Biochemist: The target is an intradiol ring-cleavage dioxygenase domain-containing protein from Rhodocyclales.

Target sequence: MTDRRTLLAAGAGLLLGGLPARALARSAALNCGPTGSATAGPFYVANSPSTMEINLLRAAGTPLRVSGRVLGGRNGDSALAGARIELWHADAEGRYHPEDNGDISAYRPDEINLRGQVVADAEGRFAFTSIVPGHYGNRRRHLHWRLVADGHRALVTQTYWLDERGGSMERSDPVDRNPEDCRWLDFRRADGGVTGEVVFVLRPLA

Starting minibinder: DDDDEELERFLKKMAQKAIQFIKNSPYSTKSMQKLVNKYKEAIDESGYDELLKIYDKLEAFIDEIVEKQ

Predicted starting complex, target first:
Amino acid sequence: MTDRRTLLAAGAGLLLGGLPARALARSAALNCGPTGSATAGPFYVANSPSTMEINLLRAAGTPLRVSGRVLGGRNGDSALAGARIELWHADAEGRYHPEDNGDISAYRPDEINLRGQVVADAEGRFAFTSIVPGHYGNRRRHLHWRLVADGHRALVTQTYWLDERGGSMERSDPVDRNPEDCRWLDFRRADGGVTGEVVFVLRPLA
Amino acid sequence: DDDDEELERFLKKMAQKAIQFIKNSPYSTKSMQKLVNKYKEAIDESGYDELLKIYDKLEAFIDEIVEKQ
Repeated sequence: MTDRRTLLAAGAGLLLGGLPARALARSAALNCGPTGSATAGPFYVANSPSTMEINLLRAAGTPLRVSGRVLGGRNGDSALAGARIELWHADAEGRYHPEDNGDISAYRPDEINLRGQVVADAEGRFAFTSIVPGHYGNRRRHLHWRLVADGHRALVTQTYWLDERGGSMERSDPVDRNPEDCRWLDFRRADGGVTGEVVFVLRPLA
Repeated sequence: DDDDEELERFLKKMAQKAIQFIKNSPYSTKSMQKLVNKYKEAIDESGYDELLKIYDKLEAFIDEIVEKQ
């Protein structure tokens, strides 16, 4: 048992006693290096609504909660208070709202869904509520992210459902091949939906 | 086979969306515009491996544009 796995921000000190395997994997994920980038793709819309609840149009789907932290600094362990986090993803049938790009000002409110932005708190924490995305064409299930924080390189990336790792959807997906372990999220059932956690580690500006 | 044709159609669709993104962006450069127009002409006759190379370049342009936003 390494000091990193035992002593990381898994919460109270002796959490290893009675911890489920998922909690231990989450503790190990806190040792991720700088988060790898992935394309924004053709459906990024700038200046999405400032809200944690991004199923603005009440599209049908399995409820999703995704929460996390934004870290940085020289050693990748400093909380980045005030980081801006943008999230966008397809609906349960794999369609984006809109299936288009540009700036939020180009669209009516009834054309915008499943995209939004929040600001991380003093501990670098954030959360979104939404619905579980379906597959857009041959893409495995994924979330798109853009993160910006003072003194750090902006990050654009994608995160994936761990239960699709090694499966046919990953093998057929031509985008972002071989993402690092920390971008595969373990979404667990929670009463009526699923929850997952992510840690993003941004690179300081040189 | 049928799976290869499906992936080709998907990549063509993705490339077309990426081209539209780049052409319509105020942050695209003249050289991006020129290369994208060349790709637009090539897509319909391109096989999977060529489409993948085209799409990789289009992704790089998108990410450069998003960096400016």

Structural biologist: All the structures here are computed, and the effect of each change is inferred from them rather than measured.

Biochemist: Is I62S predicted to make the binder bind better?

Structural biologist: No, predicted binding is far worse. Ile62, in the binder's third helix, rests against the target's Gly41 and Pro42, whereas the serine candidate has no reliable docking position. A small polar side chain probably covers that nonpolar patch poorly.

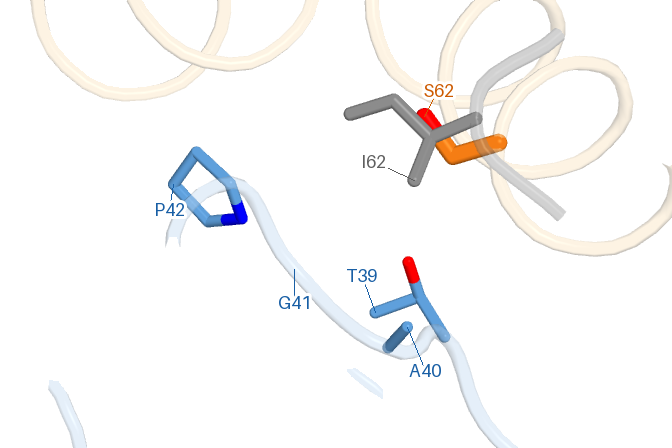
I62S beside Gly41 and Pro42, with the old side chain gray, the new one orange and target residues blue. These views use one predicted model apiece and draw its polar contacts as dashes; the description keeps to bonds found in a majority of the models.

Biochemist: Does the candidate with F10Y and Q20R retain less predicted affinity than the parent?

Structural biologist: Yes, far less, and its placement becomes uncertain. In the parent's first helix, Phe10 nestles against the target's Tyr136, Gly137, Asn138, Arg139 and Pro174, while Gln20 hydrogen-bonds to the target's Asp100. Either the added hydroxyl or the longer, charged arginine could be responsible.

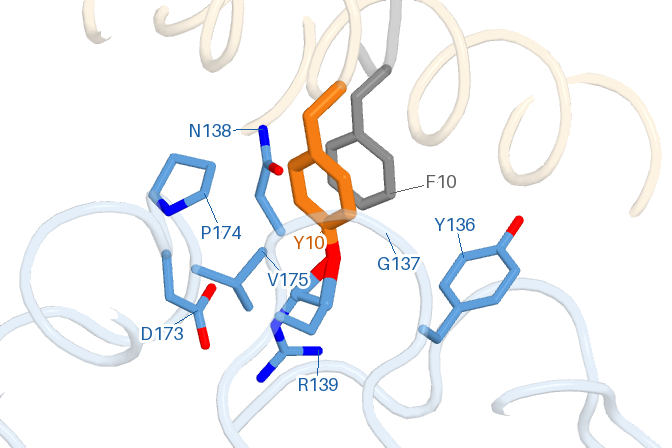
F10Y with target residues Tyr136 to Arg139 and Pro174.

Biochemist: How does Q20L look for binding?

Structural biologist: Poor; modelled binding deteriorates. Leucine cannot hydrogen-bond to Asp100 and finds no lasting contact instead. The binder's Gln69 picks up the target's Tyr44, but its Met14 loses Tyr136, so the effect seems to spread beyond one position.

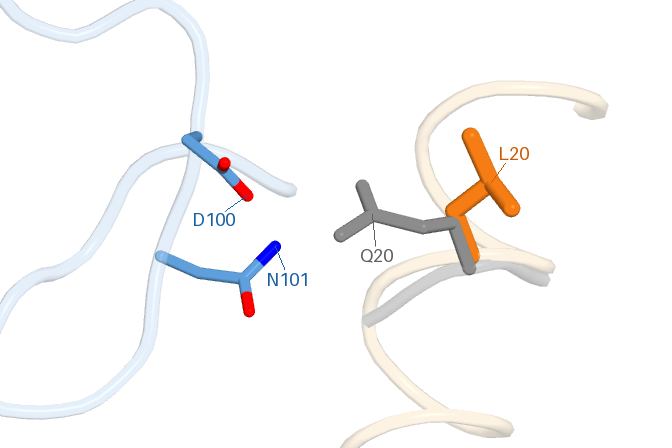
Q20L near the target's Asp100 and Asn101.

Biochemist: If Q20K were made, would predicted binding suffer?

Structural biologist: Yes, it would. Lysine replaces the hydrogen bond with a salt bridge to Asp100, which sounds attractive, but the binder's Ile62 loses Pro42. The contacts don't fully explain the decline, though pairing charges is evidently not enough here.

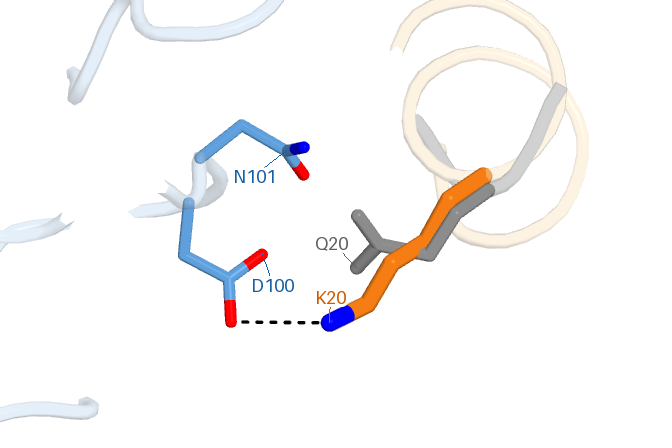
Q20K with the target's Asp100 and Asn101.

Biochemist: What impact do F21L and D63Q together have?

Structural biologist: Computed binding strength decreases. Leucine keeps Phe21's contacts with the target's Pro42 and Asn101, but glutamine gives up Asp63's hydrogen bonds to Thr39 and the Ala40 backbone, only brushing Ser37 and Val156. The binder's Lys13 and Lys17 gain salt bridges to Glu99 and Asp100, while Phe10 loses Asn138, Arg139 and Pro174. The binder may be shifting, and neither change can be singled out.

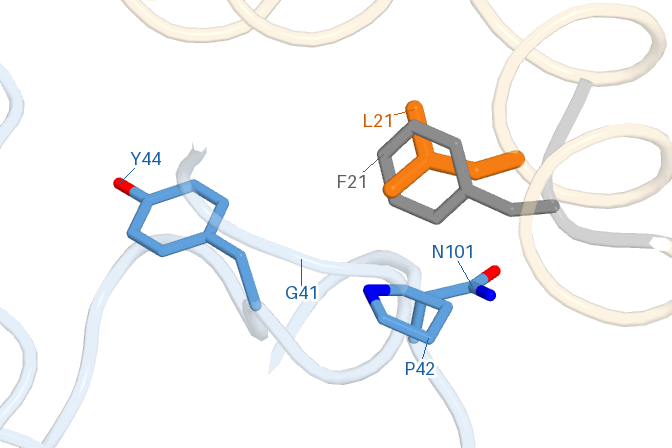
F21L beside the target's Pro42, Tyr44 and Asn101.

Biochemist: Does Q69W improve binding in the predictions?

Structural biologist: No, it comes out far worse. The binder's terminal Gln69 grazes the target's Tyr44, Ala46, Gly102 and Arg146, while tryptophan settles against Ala46. The large ring may suit this partly polar edge badly, but the contacts hardly account for so big a drop.

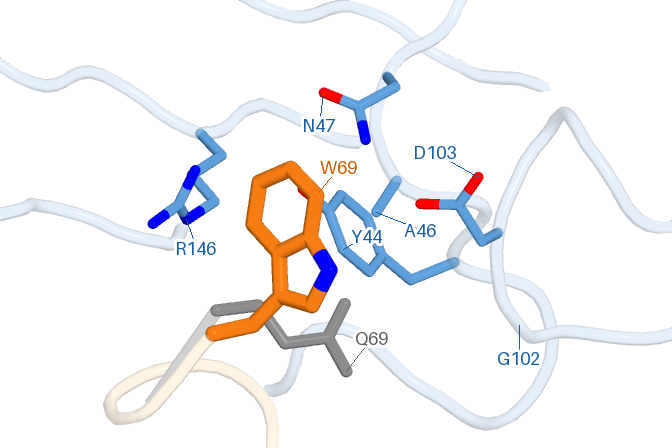
Q69W among the target's Tyr44, Ala46, Gly102 and Arg146.

Biochemist: Is the D63N candidate expected to hold less affinity than the parent?

Structural biologist: No, it is predicted to hold more, and it becomes the parent. Aspartate hydrogen-bonds to the target's Thr39 and the Ala40 backbone; asparagine bonds to the backbones of Ala38 and Ala40 and lies against Thr39 and Val156. Its neutral amide can donate as well as accept hydrogen bonds, which probably suits this loop. The binder's Val66 also gains a backbone hydrogen bond with Arg146, although Ile62 loses Pro42.

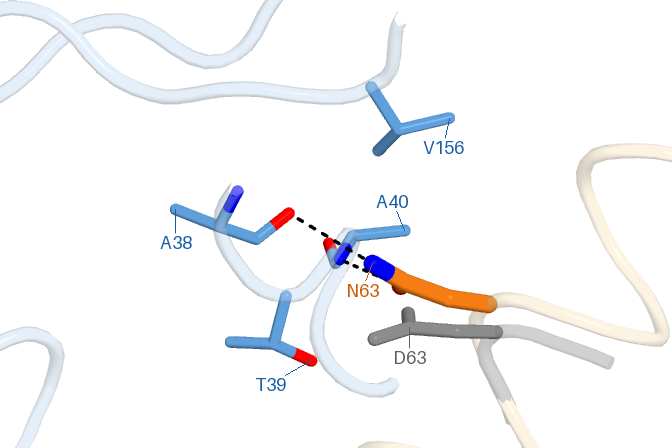
D63N with the target's Ala38, Thr39, Ala40 and Val156.

Biochemist: How do L7I and S46K look?

Structural biologist: Unremarkable, with predicted binding about unchanged, so the parent stays. In the first helix, isoleucine trades Leu7's contact with the target's Asn138 for Ser172 and Pro174, apparently an even exchange. Binder position 46, in a loop, makes no persistent contact with either side chain.

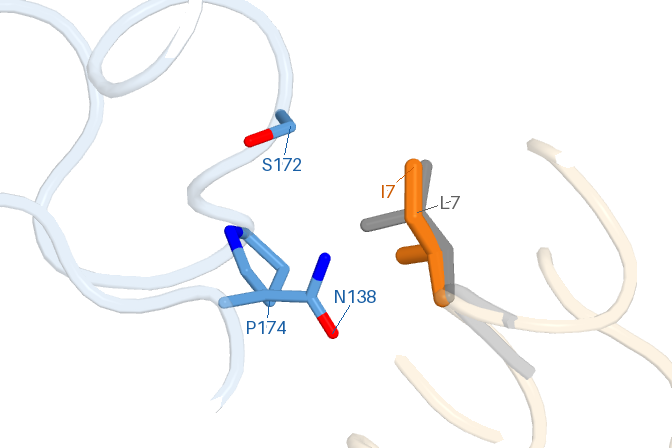
L7I near the target's Asn138, Ser172 and Pro174.

Biochemist: Would binding suffer with K13E and E67R?

Structural biologist: No, it is predicted to hold steady, and neither is kept. The binder's Lys13 only skims Tyr136, and glutamate drops that contact. Arg67 leans on the target's Ala154, as Glu67 does, and adds a backbone hydrogen bond with Arg146. Reversing both charges seems tolerable at these peripheral positions.

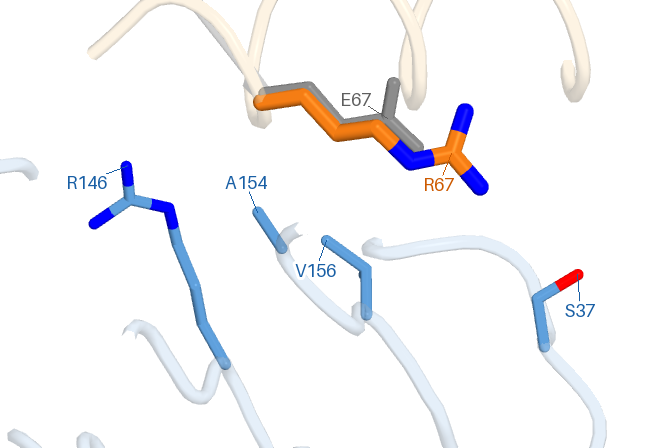
E67R beside the target's Arg146, Ala154 and Val156.

Biochemist: What do F10Q and V66A do to binding strength?

Structural biologist: It falls steeply in the prediction, and no dependable pose remains. Glutamine replaces the ring lying between the target's Tyr136 and Pro174, while alanine shortens the valine that covers Ala40 and Tyr44. Losing nonpolar packing on both helices is a likely cause, though the shares are unknown.

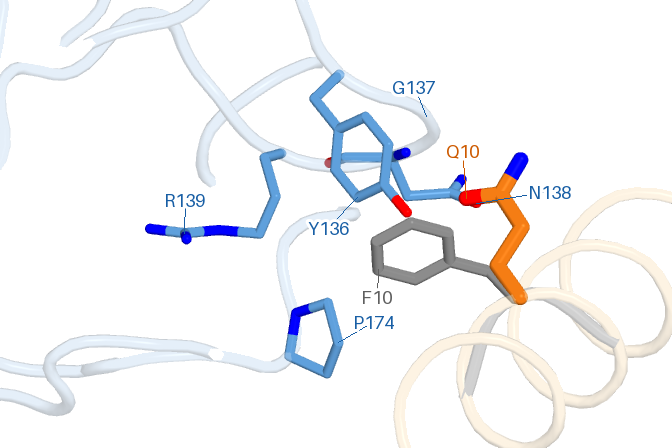
F10Q laid onto the parent's pose, with target residues Tyr136 to Arg139 and Pro174.

Biochemist: Do E59D and E67S give better predicted binding?

Structural biologist: No, worse. In the third helix, Asp59 keeps Glu59's contact with the target's Thr39 and adds a hydrogen bond to it. Ser67 leaves Ala154 and only brushes Arg146. Both side chains get shorter, but the contacts don't reveal which one costs more.

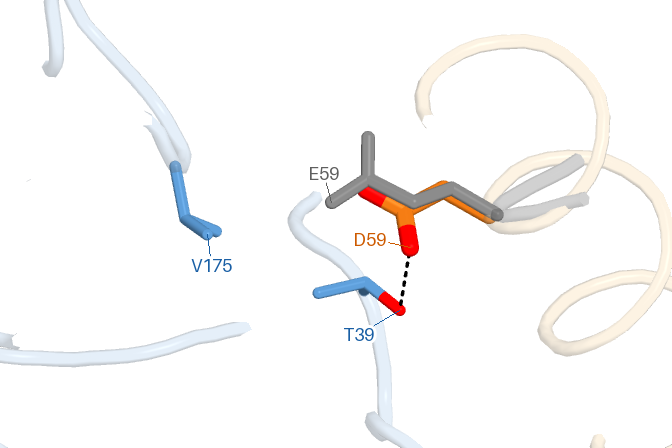
E59D near the target's Thr39 and Val175.

Biochemist: With A18S and E67D, is less affinity retained?

Structural biologist: No, computed affinity rises, and both changes enter the parent. Binder position 18 just grazes the target's Pro42, before and after. Asp67 only skims Ala154 and Val156, where glutamate rests on Ala154, and the binder's Val66 loses Ala40 and its bond with Arg146. These contacts don't explain the gain, and neither change can take the credit alone.

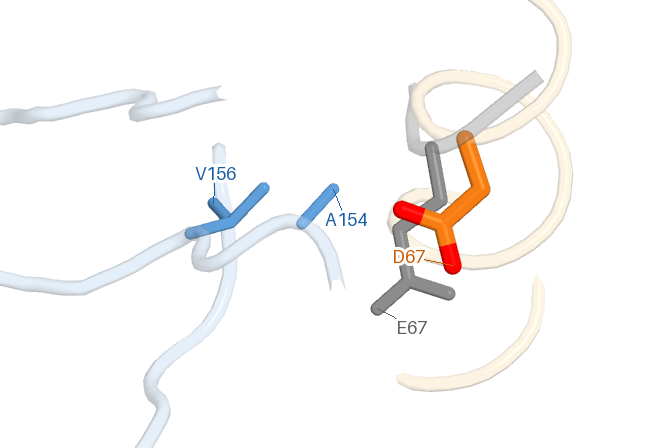
E67D beside the target's Ala154 and Val156.

Biochemist: What is the outlook for F10V?

Structural biologist: Very poor; predicted binding deteriorates sharply. Of Phe10's partners, valine reaches only Gly137. The binder's Leu7 and Leu11 also lose Pro174, and Met14 loses Pro42. New contacts farther along the helix, with Asp100 and Tyr44, don't compensate. Being nonpolar seems insufficient here: the size and shape of phenylalanine probably seat this end of the helix.

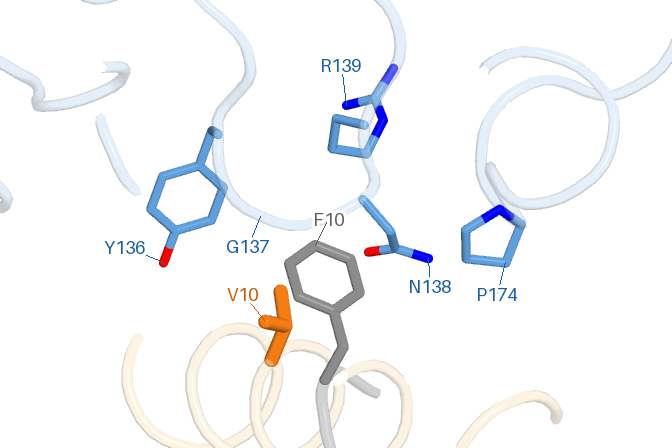
F10V with target residues Tyr136 to Arg139 and Pro174.

Biochemist: Would L7I combined with K57E harm binding?

Structural biologist: No, modelled binding stays level, so the parent stands. Isoleucine keeps the target's Pro174 and again exchanges Asn138 for Ser172. Position 57, in the binder's third helix, has no stable target contact with either charge.

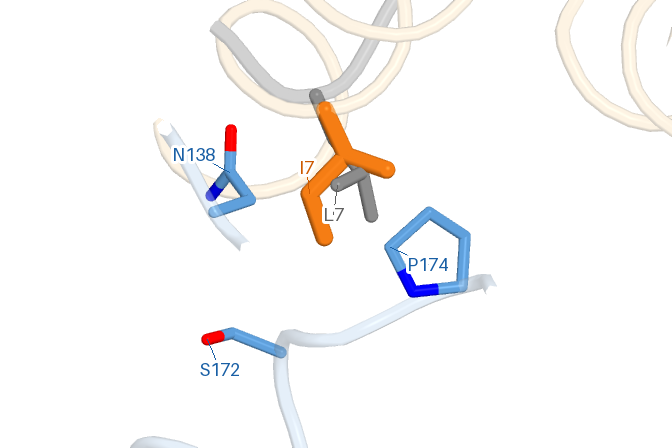
L7I among the target's Asn138, Ser172 and Pro174.

Biochemist: What is the impact of E59M?

Structural biologist: Predicted binding strength is essentially unaffected, and the change is not kept. Methionine touches the target's Thr39, as glutamate does, and extends to Val175. That suggests the negative charge is dispensable, and that extra nonpolar contact here adds little.

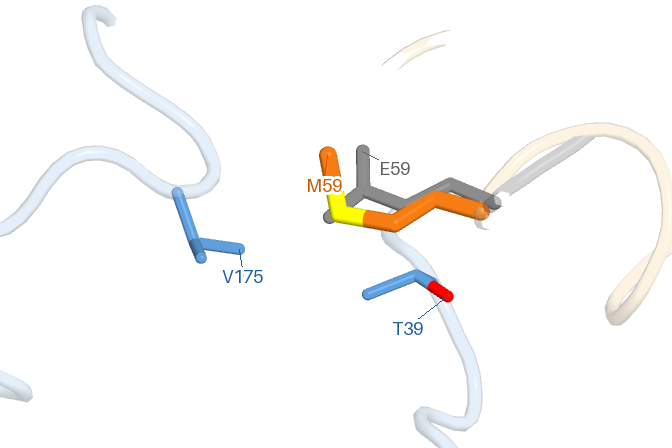
E59M beside the target's Thr39 and Val175.

Biochemist: Does Q69L make the binder bind better?

Structural biologist: No, it is predicted to bind worse. Gln69 lies against the target's Tyr44 in this parent, and so does leucine, while the binder's Gln20 regains its hydrogen bond to Asp100. The contacts offer no explanation, but leucine and tryptophan both faring poorly suggests a preference for a polar terminal residue.

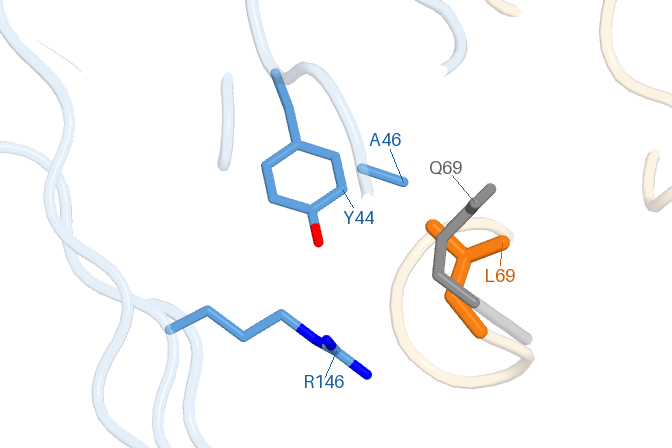
Q69L near the target's Tyr44, Ala46 and Arg146.

Biochemist: Does the candidate with K53D and A60E retain less affinity?

Structural biologist: No, its expected affinity is about the same, and the parent stays. Both positions are in the binder's third helix and neither holds a target contact before or after, which is probably why the added negative charge matters little.

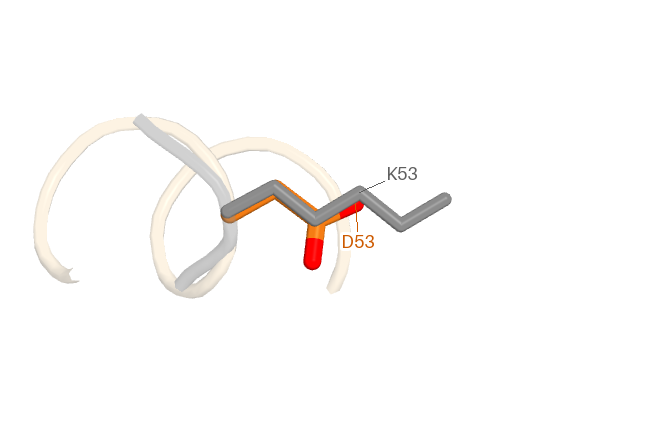
K53D, with no target residue near enough to draw.

Biochemist: How do N63D and V66A look together?

Structural biologist: Very poor; computed binding drops steeply, so neither is kept. Aspartate returns to hydrogen-bonding with the target's Thr39 and the Ala40 backbone, giving up Ala38 and Val156. Alanine loses Val66's packing against Tyr44, though it gains a backbone hydrogen bond with Arg146. The earlier single change favors asparagine at 63, and uncovering Tyr44 plausibly adds to the loss.

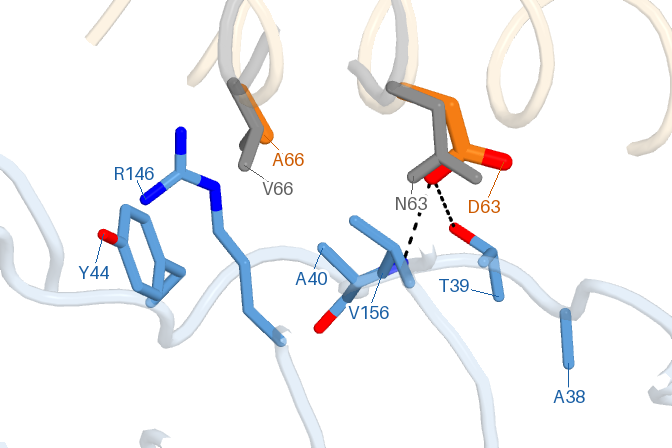
N63D and V66A with the target's Ala38, Thr39, Ala40, Tyr44, Arg146 and Val156.

Biochemist: Which design comes out best overall?

Structural biologist: The one carrying A18S, D63N and E67D, which has a confidently modelled interface and far better predicted binding than the start.

Its sequence: DDDDEELERFLKKMAQKSIQFIKNSPYSTKSMQKLVNKYKEAIDESGYDELLKIYDKLEAFINEIVDKQ

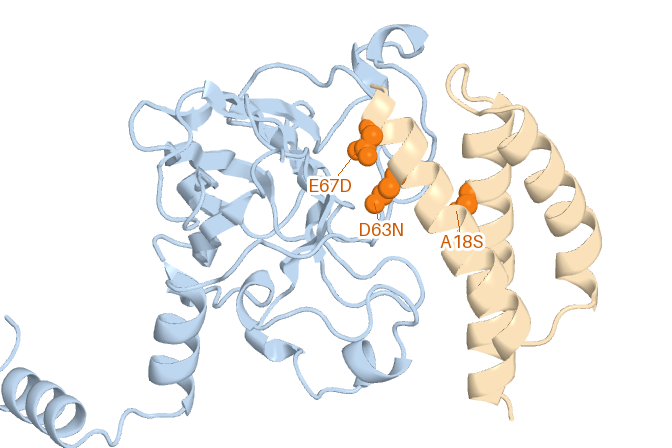
The final complex, with the target pale blue, the binder pale orange and the side chains that differ from the start as orange spheres.

Biochemist: What does this target want from a binder?

Structural biologist: The predictions favor two helices laid across its loops. On the binder's first helix, they favor phenylalanine at 10, against the target's Tyr136 to Arg139 and Pro174. Nonpolar Leu7, Leu11 and Met14 surround it, while Lys17 and Phe21 cover the target's Pro42.

On the third helix, they favor a bulky nonpolar side chain at 62 over Gly41, asparagine at 63 for the backbones of Ala38 and Ala40, and probably valine at 66 against Tyr44. Ser18 and Asp67 are supported only as a pair. Glutamine is preferred at 20 over leucine or lysine, and at 69 over leucine or tryptophan.

The predictions argue against shrinking the side chains at 10 or 62, putting aspartate at 63, or assuming that a new salt bridge must help. They leave the most freedom away from the interface, at binder positions such as 46, 53, 57 and 60.